Nanobody variants against a thioredoxin family protein

An arginine projects from a helix of the target, a thioredoxin family protein from Actinomycetota, amid several glutamates. The binder is a 126-residue nanobody that covers this helix and the neighbouring strand. All structures and binding outcomes here are computed predictions, and none has been measured in an experiment.

Target sequence: MSTQVTIQYFDGCPSWTLALENLEAAAREVGVQLEVTEQLVETSEDAERLGFVGSPTILLGGTDPFAPSEPRPALACRLFETPRGPSGSPTVAQLVTALRSAQSTPSG

Starting binder sequence: EVQLVESGGGLVQAGGSLRLFCAASGFTHKYYRIAWLRQAPGKRREWVADIGYHGNAYYADSVKDRFTISRDNAKNTVSLQMNSLKPEDTAIYFCARVRPGIVSLNGDDEGNYDYWGQGTQVTVSS

Backbone model:
Amino acid sequence: MSTQVTIQYFDGCPSWTLALENLEAAAREVGVQLEVTEQLVETSEDAERLGFVGSPTILLGGTDPFAPSEPRPALACRLFETPRGPSGSPTVAQLVTALRSAQSTPSG
Amino acid sequence: EVQLVESGGGLVQAGGSLRLFCAASGFTHKYYRIAWLRQAPGKRREWVADIGYHGNAYYADSVKDRFTISRDNAKNTVSLQMNSLKPEDTAIYFCARVRPGIVSLNGDDEGNYDYWGQGTQVTVSS
Repeated sequence: MSTQVTIQYFDGCPSWTLALENLEAAAREVGVQLEVTEQLVETSEDAERLGFVGSPTILLGGTDPFAPSEPRPALACRLFETPRGPSGSPTVAQLVTALRSAQSTPSG
Repeated sequence: EVQLVESGGGLVQAGGSLRLFCAASGFTHKYYRIAWLRQAPGKRREWVADIGYHGNAYYADSVKDRFTISRDNAKNTVSLQMNSLKPEDTAIYFCARVRPGIVSLNGDDEGNYDYWGQGTQVTVSS
């Protein structure tokens, strides 16, 4: 059984490829298989329709584990708060935590 | 049109070193993971190591600390440095592209890979 993941990205912000690689590392550490769909967000209208808060957005089973408290759709680069400061990607450790939480929260 | 070509195999004495190369061509996008697998006589093909575009590398326990996988994105090559070689490392070594969109727990599952090289022989004499 694989965990379904969507990575939403904007072409102007290449850090989604690092986020994908960090997600792969996290999946190996947790011991979970992933099926990853890469979803390009091309326009501000699409960003509003999708609730896209910036590139990359990582959805685990449709839910963004890093969702900001006041999400504002934007066709823009995203920064994640990490122990070492703002970054274009969550750390492997943060993604491990997110994957483990997703496995323990079943949804229908 | 997508091709993976291995080179660098040969005969080496136990304790020796060898470096394998995998040259990739024909890929239209560059964010792919390349793996090395090996097949010893009479055995199933087994995963040895893999590396992502950003350099994240993973190793089978049997080769950890002896083998180093690396990639040169400017040259589209992946290499496998093999040190402290043992007779049990004798095998045909293949490079393969990991199918995009899959993170699998079983590197030995050949369904994980969509392109394969023809292989290069490594023989370690005792």

Numbering runs sequentially along each chain and follows no antibody scheme. The arginine, target R28, forms a salt bridge with binder D50 and lies near the like charge of binder R33, which pairs with target E24. The binder's CDR1 and CDR2 loops meet the helix, while CDR3 makes backbone hydrogen bonds to the strand at target L34 and V36. Each design is made from the best one so far, the incumbent, and compared with it.

1. Q: Binder L105 in CDR3 rests against target G31, V32 and Q33, where a loop enters the strand. How does L105V alter recognition of the target? A: Predicted recognition worsens, and L105 stays. The variant has no reliable bound position. Valine is one carbon shorter and may not reach the loop.

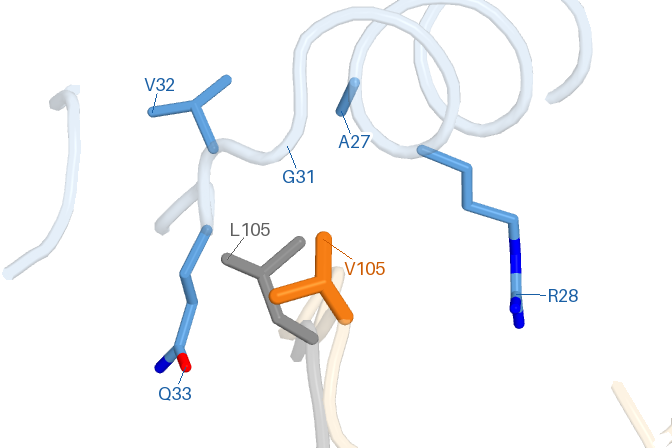
The L105V swap near target G31, V32 and Q33, with the old side chain gray, the new one orange and target residues blue. Here and below, any dashes link polar atoms that lie close in one sampled model; a bond that most other predictions lack is treated as absent in the text.

2. Q: Binder H54 in CDR2 touches target T17 and E21, with a hydrogen bond to T17 and another from its backbone to E21. Does H54Y improve on the incumbent? A: No, predicted binding is on a par, and H54 stays. Tyrosine keeps these contacts and adds one with target L18. Either polar ring seems able to lie against the helix while hydrogen bonding to it.

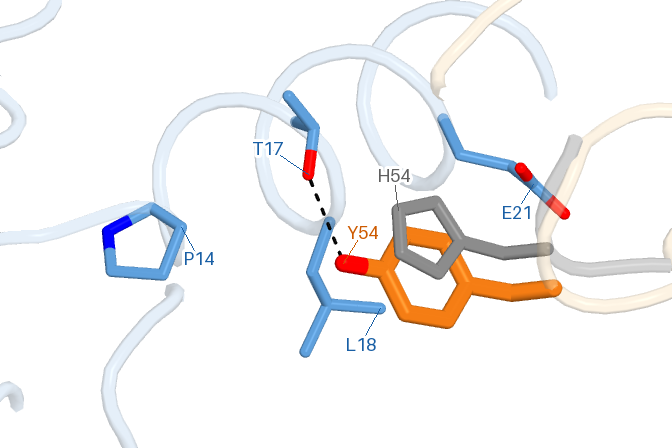
H54Y beside target P14, T17, L18 and E21.

3. Q: Binder V103 in CDR3 sits against target E24 and L34 and pairs its backbone with that of L34. How does V103L stack up against the incumbent? A: Behind it in predicted binding, so V103 stays. The modelled complex becomes uncertain. Valine's compact, branched shape suits strand pairing, and the longer leucine may crowd the space between helix and strand.

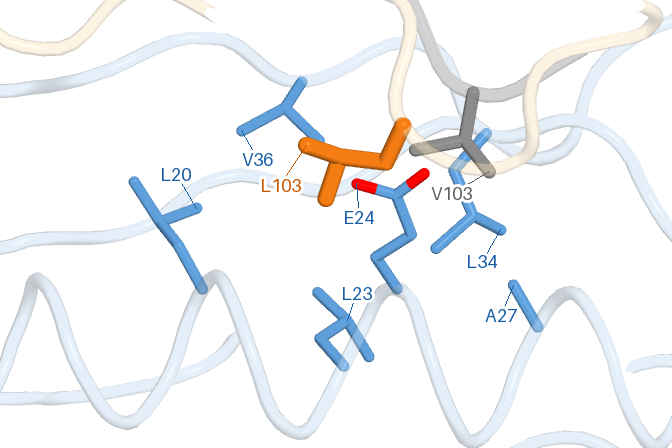
V103L among target L20, E24, A27, L34 and V36.

4. Q: Binder Y58 in CDR2 leans on target R28. Does Y58F make the binder stickier? A: Yes, it is predicted to be far stickier and becomes the incumbent. F58 touches target A25 as well as R28, and binder H54 now contacts target L18 and hydrogen bonds to its backbone. Removing the hydroxyl probably lets the ring settle against the nonpolar alanine, which may seat the whole loop better.

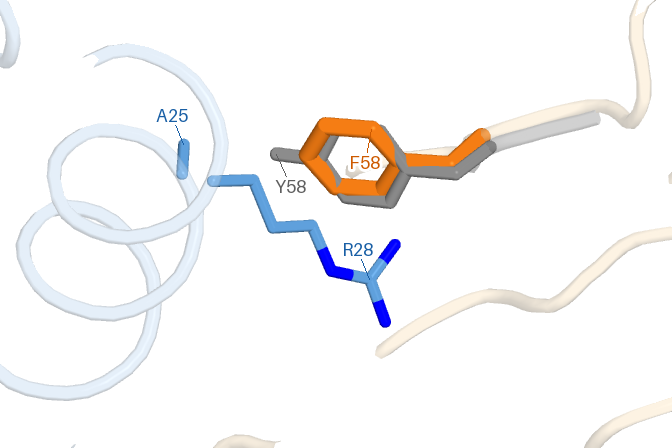
Y58F beside target A25 and R28.

5. Q: Binder L105 lies along target G31, V32 and Q33. How does the aromatic swap L105Y alter recognition? A: Recognition is predicted to worsen, and leucine remains. Y105 only grazes target R28 and Q33, and binder H54 loses its hydrogen bond to the target L18 backbone. The rigid ring apparently follows this loop less well than leucine does.

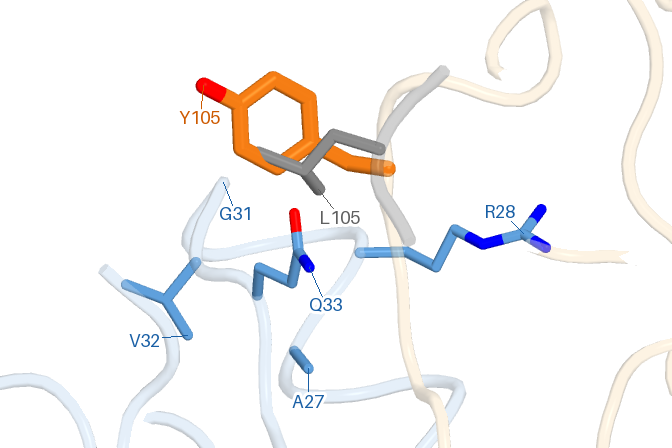
L105Y with target A27, R28, G31, V32 and Q33.

6. Q: Binder F58 covers target A25 and R28. Compared with the incumbent, does F58E improve binding? A: No, predicted binding declines sharply, and F58 is kept. No dependable arrangement of the complex emerges. Although glutamate could in principle pair with arginine, this spot seems to need a nonpolar face against the alanine and the arginine's flank.

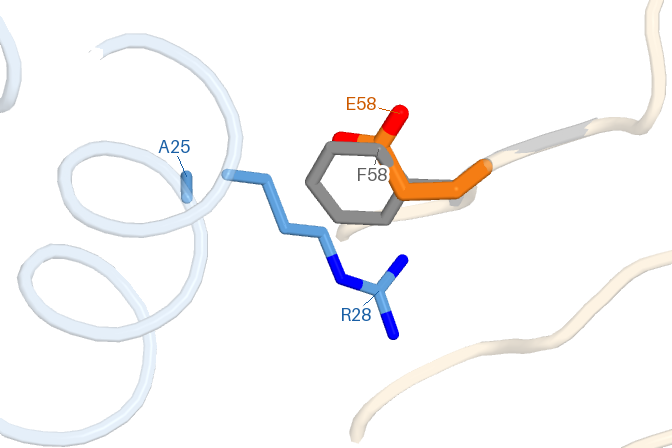
F58E overlaid on the earlier design's pose, beside target A25 and R28.

7. Q: L105S puts a small polar side chain where the binder's leucine meets target G31, V32 and Q33. How does this design compare with the incumbent? A: It falls behind in predicted binding and is set aside. Serine makes no lasting contact with the target, probably because it lacks leucine's reach and nonpolar surface.

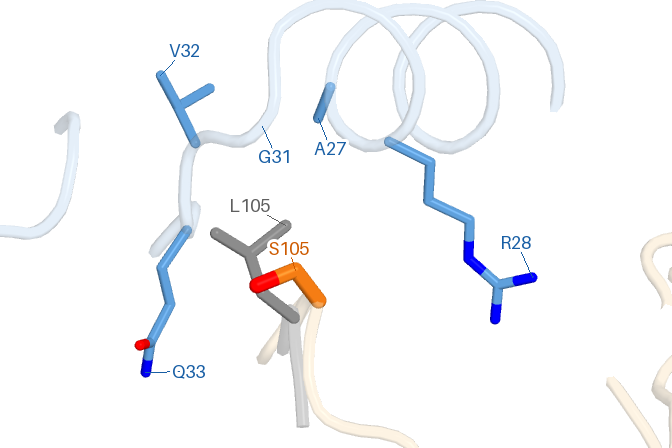
L105S near target G31, V32 and Q33.

8. Q: Binder H54 now touches target T17, L18 and E21 and shares hydrogen bonds with them. Does H54V make the binder stickier? A: No, it is predicted to be much less sticky, so histidine stays. The binder can no longer be placed with confidence. Valine has neither the flat ring nor the polar group common to histidine and tyrosine, which may explain the loss.

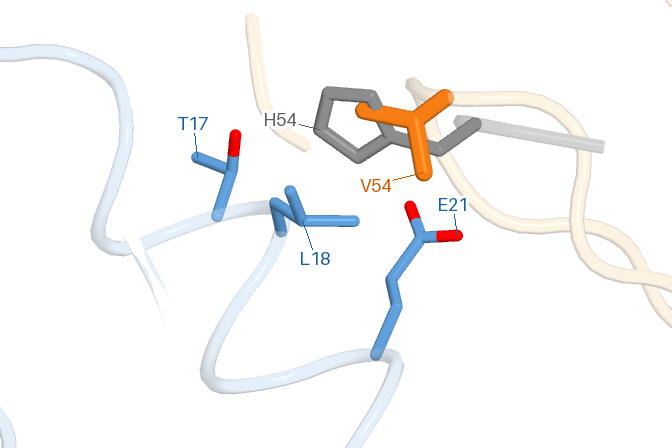
H54V beside target T17, L18 and E21.

9. Q: Binder Y31 in CDR1 rests on target T17, while binder I102 in CDR3 just brushes target L34. How do Y31H and I102K together alter recognition? A: Predicted recognition improves, and both swaps enter the incumbent. H31 touches target W16 and T17 and hydrogen bonds to target E38. K102 lies against target E35 and forms a salt bridge with it. Each offers a plausible partner to an acidic residue, but this design alone cannot divide the credit.

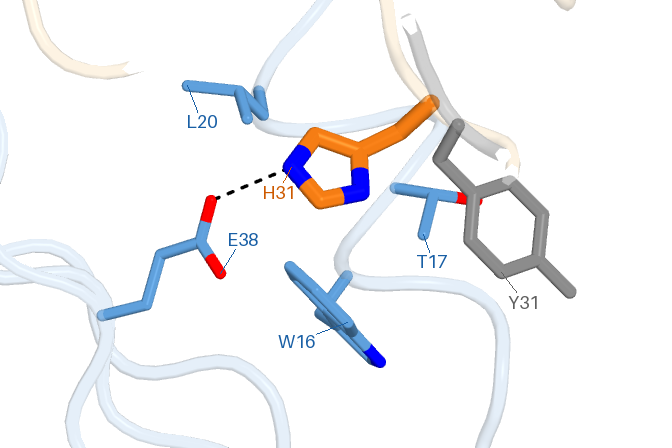
Y31H with target W16, T17, L20 and E38.

10. Q: Binder H54 meets the target helix at T17, L18 and E21, and binder V103 contacts target E24 and L34. Does combining H54E with V103F improve binding? A: No, predicted binding declines steeply, and neither swap is kept. The complex has no trustworthy geometry. Glutamate may be repelled by target E21, and phenylalanine may be too bulky, so either or both could be responsible.

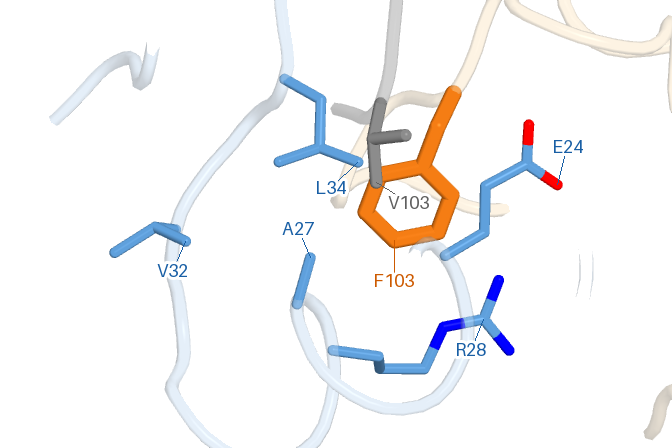
V103F among target E24, A27, R28, V32 and L34.

11. Q: H54L replaces the binder's histidine, which hydrogen bonds to target T17 and the L18 backbone, with a nonpolar residue of similar size. How does it stack up? A: Far behind the incumbent in predicted binding, so H54 remains. Its placement on the target is uncertain. Since leucine and valine both fare badly, nonpolar bulk seems a poor substitute for a ring that can hydrogen bond.

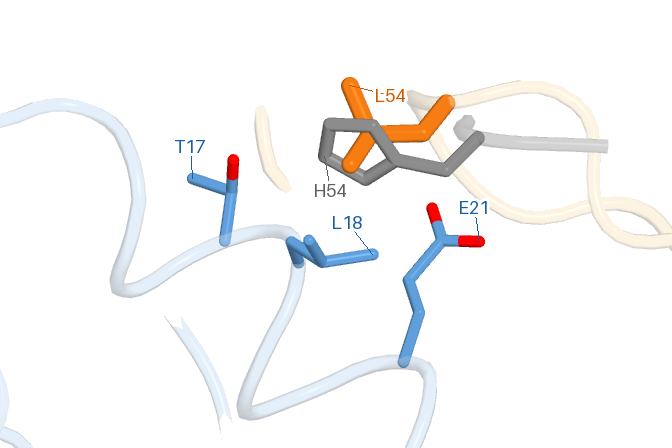
H54L next to target T17, L18 and E21.

12. Q: Binder G107 in CDR3 has no consistent contact with the target. Does G107Y make the binder stickier? A: Yes, it is predicted to be stickier and takes over as incumbent. Y107 lies against target R28 and hydrogen bonds to it. Tyrosine probably helps by giving both a ring and a polar partner to an arginine already met by binder D50 and F58.

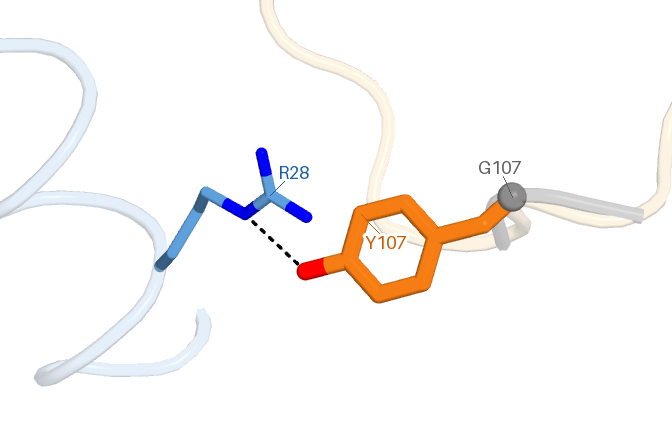
G107Y beside target R28.

13. Q: Binder V103 nestles against target L34 and the acidic E24. How does V103R alter recognition? A: Modelled recognition worsens, and valine is retained. R103 keeps those contacts and the backbone pairing, and adds a salt bridge to target E24. However, binder H31 loses its hydrogen bond to target E38, and binder K102 loses its contact and salt bridge with target E35. Fitting in the long side chain may shift the binder at a cost the new charge pair cannot repay.

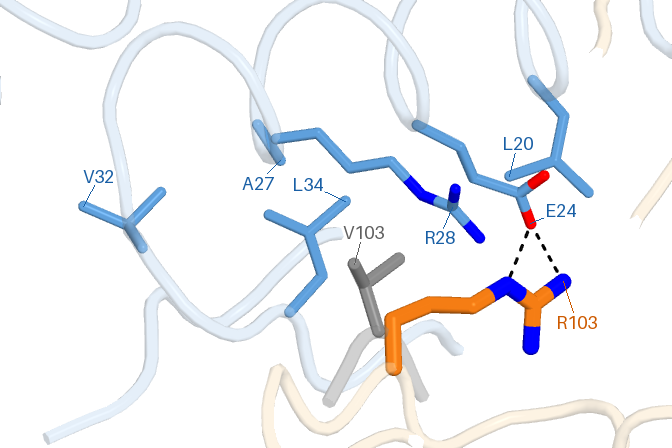
V103R among target L20, E24, A27, R28 and L34.

14. Q: In CDR2, binder D50 forms a salt bridge with target R28, while binder N56 touches target E21 and hydrogen bonds to it through the backbone. Does D50E with N56G improve binding? A: No, predicted binding declines greatly, and the incumbent stands. The salt bridge and backbone bond survive, and binder S104 and L105 even gain hydrogen bonds to target Q33, though G56 loses the packing against E21. These contacts do not explain so large a drop, and neither swap can be singled out.

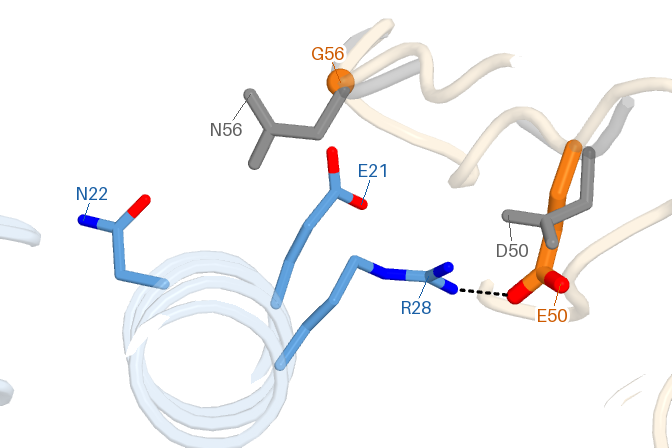
N56G and D50E with target E21, N22 and R28.

15. Q: Binder K102 lies against target E35 in a salt bridge. How does K102I, a return to the starting residue, compare with the incumbent? A: Roughly level in predicted binding, so K102 stays. Isoleucine only skims target Q33 and L34. The salt bridge therefore seems to add little, which suggests that Y31H supplied most of the gain in design 9.

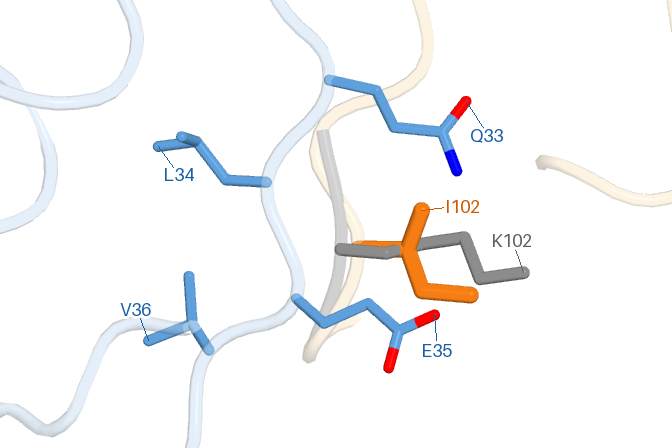
K102I alongside target Q33, L34, E35 and V36.

16. Q: Binder Y53 in CDR2 hydrogen bonds to target E21 through its backbone. Does Y53H make the binder stickier? A: No, it is predicted to be about equally sticky, and Y53 remains. Histidine keeps the bond, as expected for one that does not involve the side chain. Binder H31 loses its hydrogen bond to target E38 at no clear cost, so that bond may be dispensable.

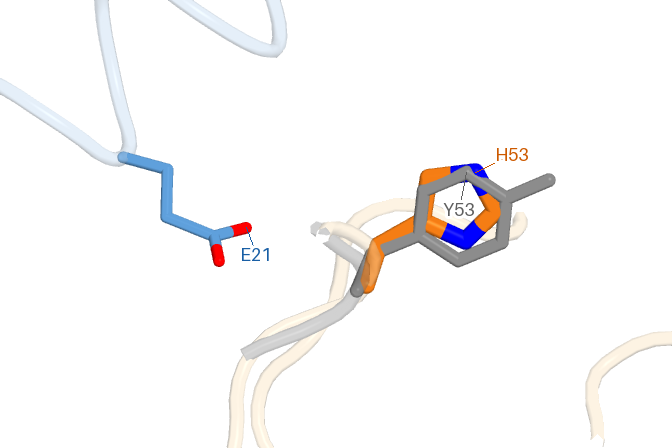
Y53H beside target E21.

17. Q: Binder G52 in CDR2 makes only glancing contact with target E21. How does G52K alter recognition? A: Predicted recognition worsens severely, and glycine is kept. No convincing bound arrangement is found. Lysine's charge complements the nearby glutamates, but there may be no room for its side chain, or the loop may depend on glycine's flexibility.

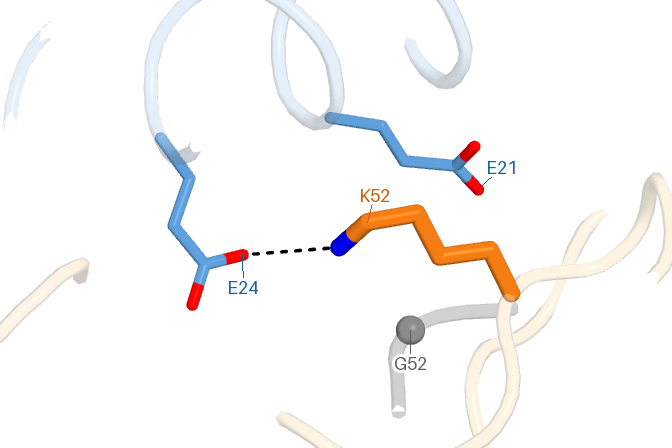
G52K near target E21 and E24.

18. Q: Binder L105 contacts target G31, V32 and Q33. Does the bulkier L105W improve on the incumbent? A: No, predicted binding declines, and leucine stays. Tryptophan keeps these contacts and also reaches target A27 and R28, so lost contact does not explain the result. With smaller and larger replacements all behind, leucine's particular shape seems to matter more than the area covered.

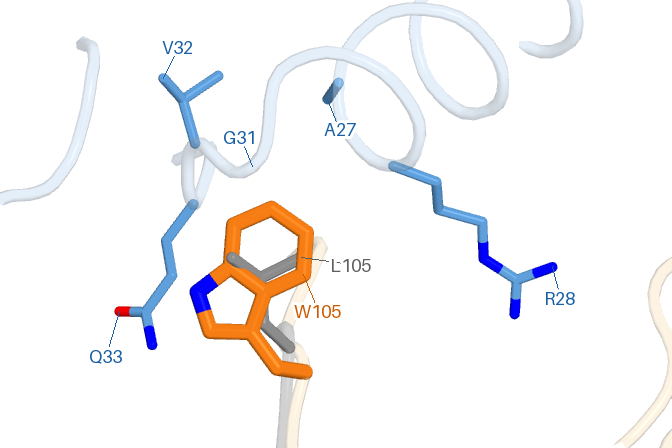
L105W with target A27, R28, G31, V32 and Q33.

The best design overall is design 12, which carries Y31H, Y58F, I102K and G107Y. It is predicted to bind far better than the starting binder, and its interface is modelled with confidence.

Final binder sequence: EVQLVESGGGLVQAGGSLRLFCAASGFTHKHYRIAWLRQAPGKRREWVADIGYHGNAFYADSVKDRFTISRDNAKNTVSLQMNSLKPEDTAIYFCARVRPGKVSLNYDDEGNYDYWGQGTQVTVSS

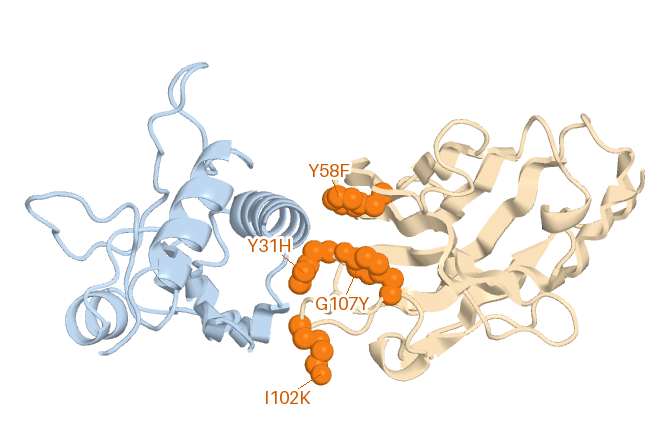
The whole final complex, with the target pale blue, the binder pale orange and the side chains that differ from the start as orange spheres.

The predictions favor a binder that surrounds target R28, with aspartate at binder position 50 for the salt bridge, phenylalanine at 58 to cover target A25 as well, and tyrosine at 107 to add a ring and a hydrogen bond. Toward the start of the target helix, they favor a polar ring at binder position 54, where histidine and tyrosine perform alike, and probably histidine at 31 against target W16 and T17. Target E21 is held by backbone hydrogen bonds from binder residues 53 to 56, with glycine preferred just before them at 52.

Along the target strand, the predictions favor backbone pairing through binder G101 and V103, a compact valine at 103, and a medium-sized nonpolar leucine at 105. Binder positions 53 and 102 tolerate the alternatives tried. The swaps to avoid are aliphatic side chains at 54, glutamate at 58, lysine at 52, longer residues at 103, smaller or aromatic ones at 105, and D50E combined with N56G. Although the site is rich in charge, a close fit appears to do more for predicted binding than an extra salt bridge.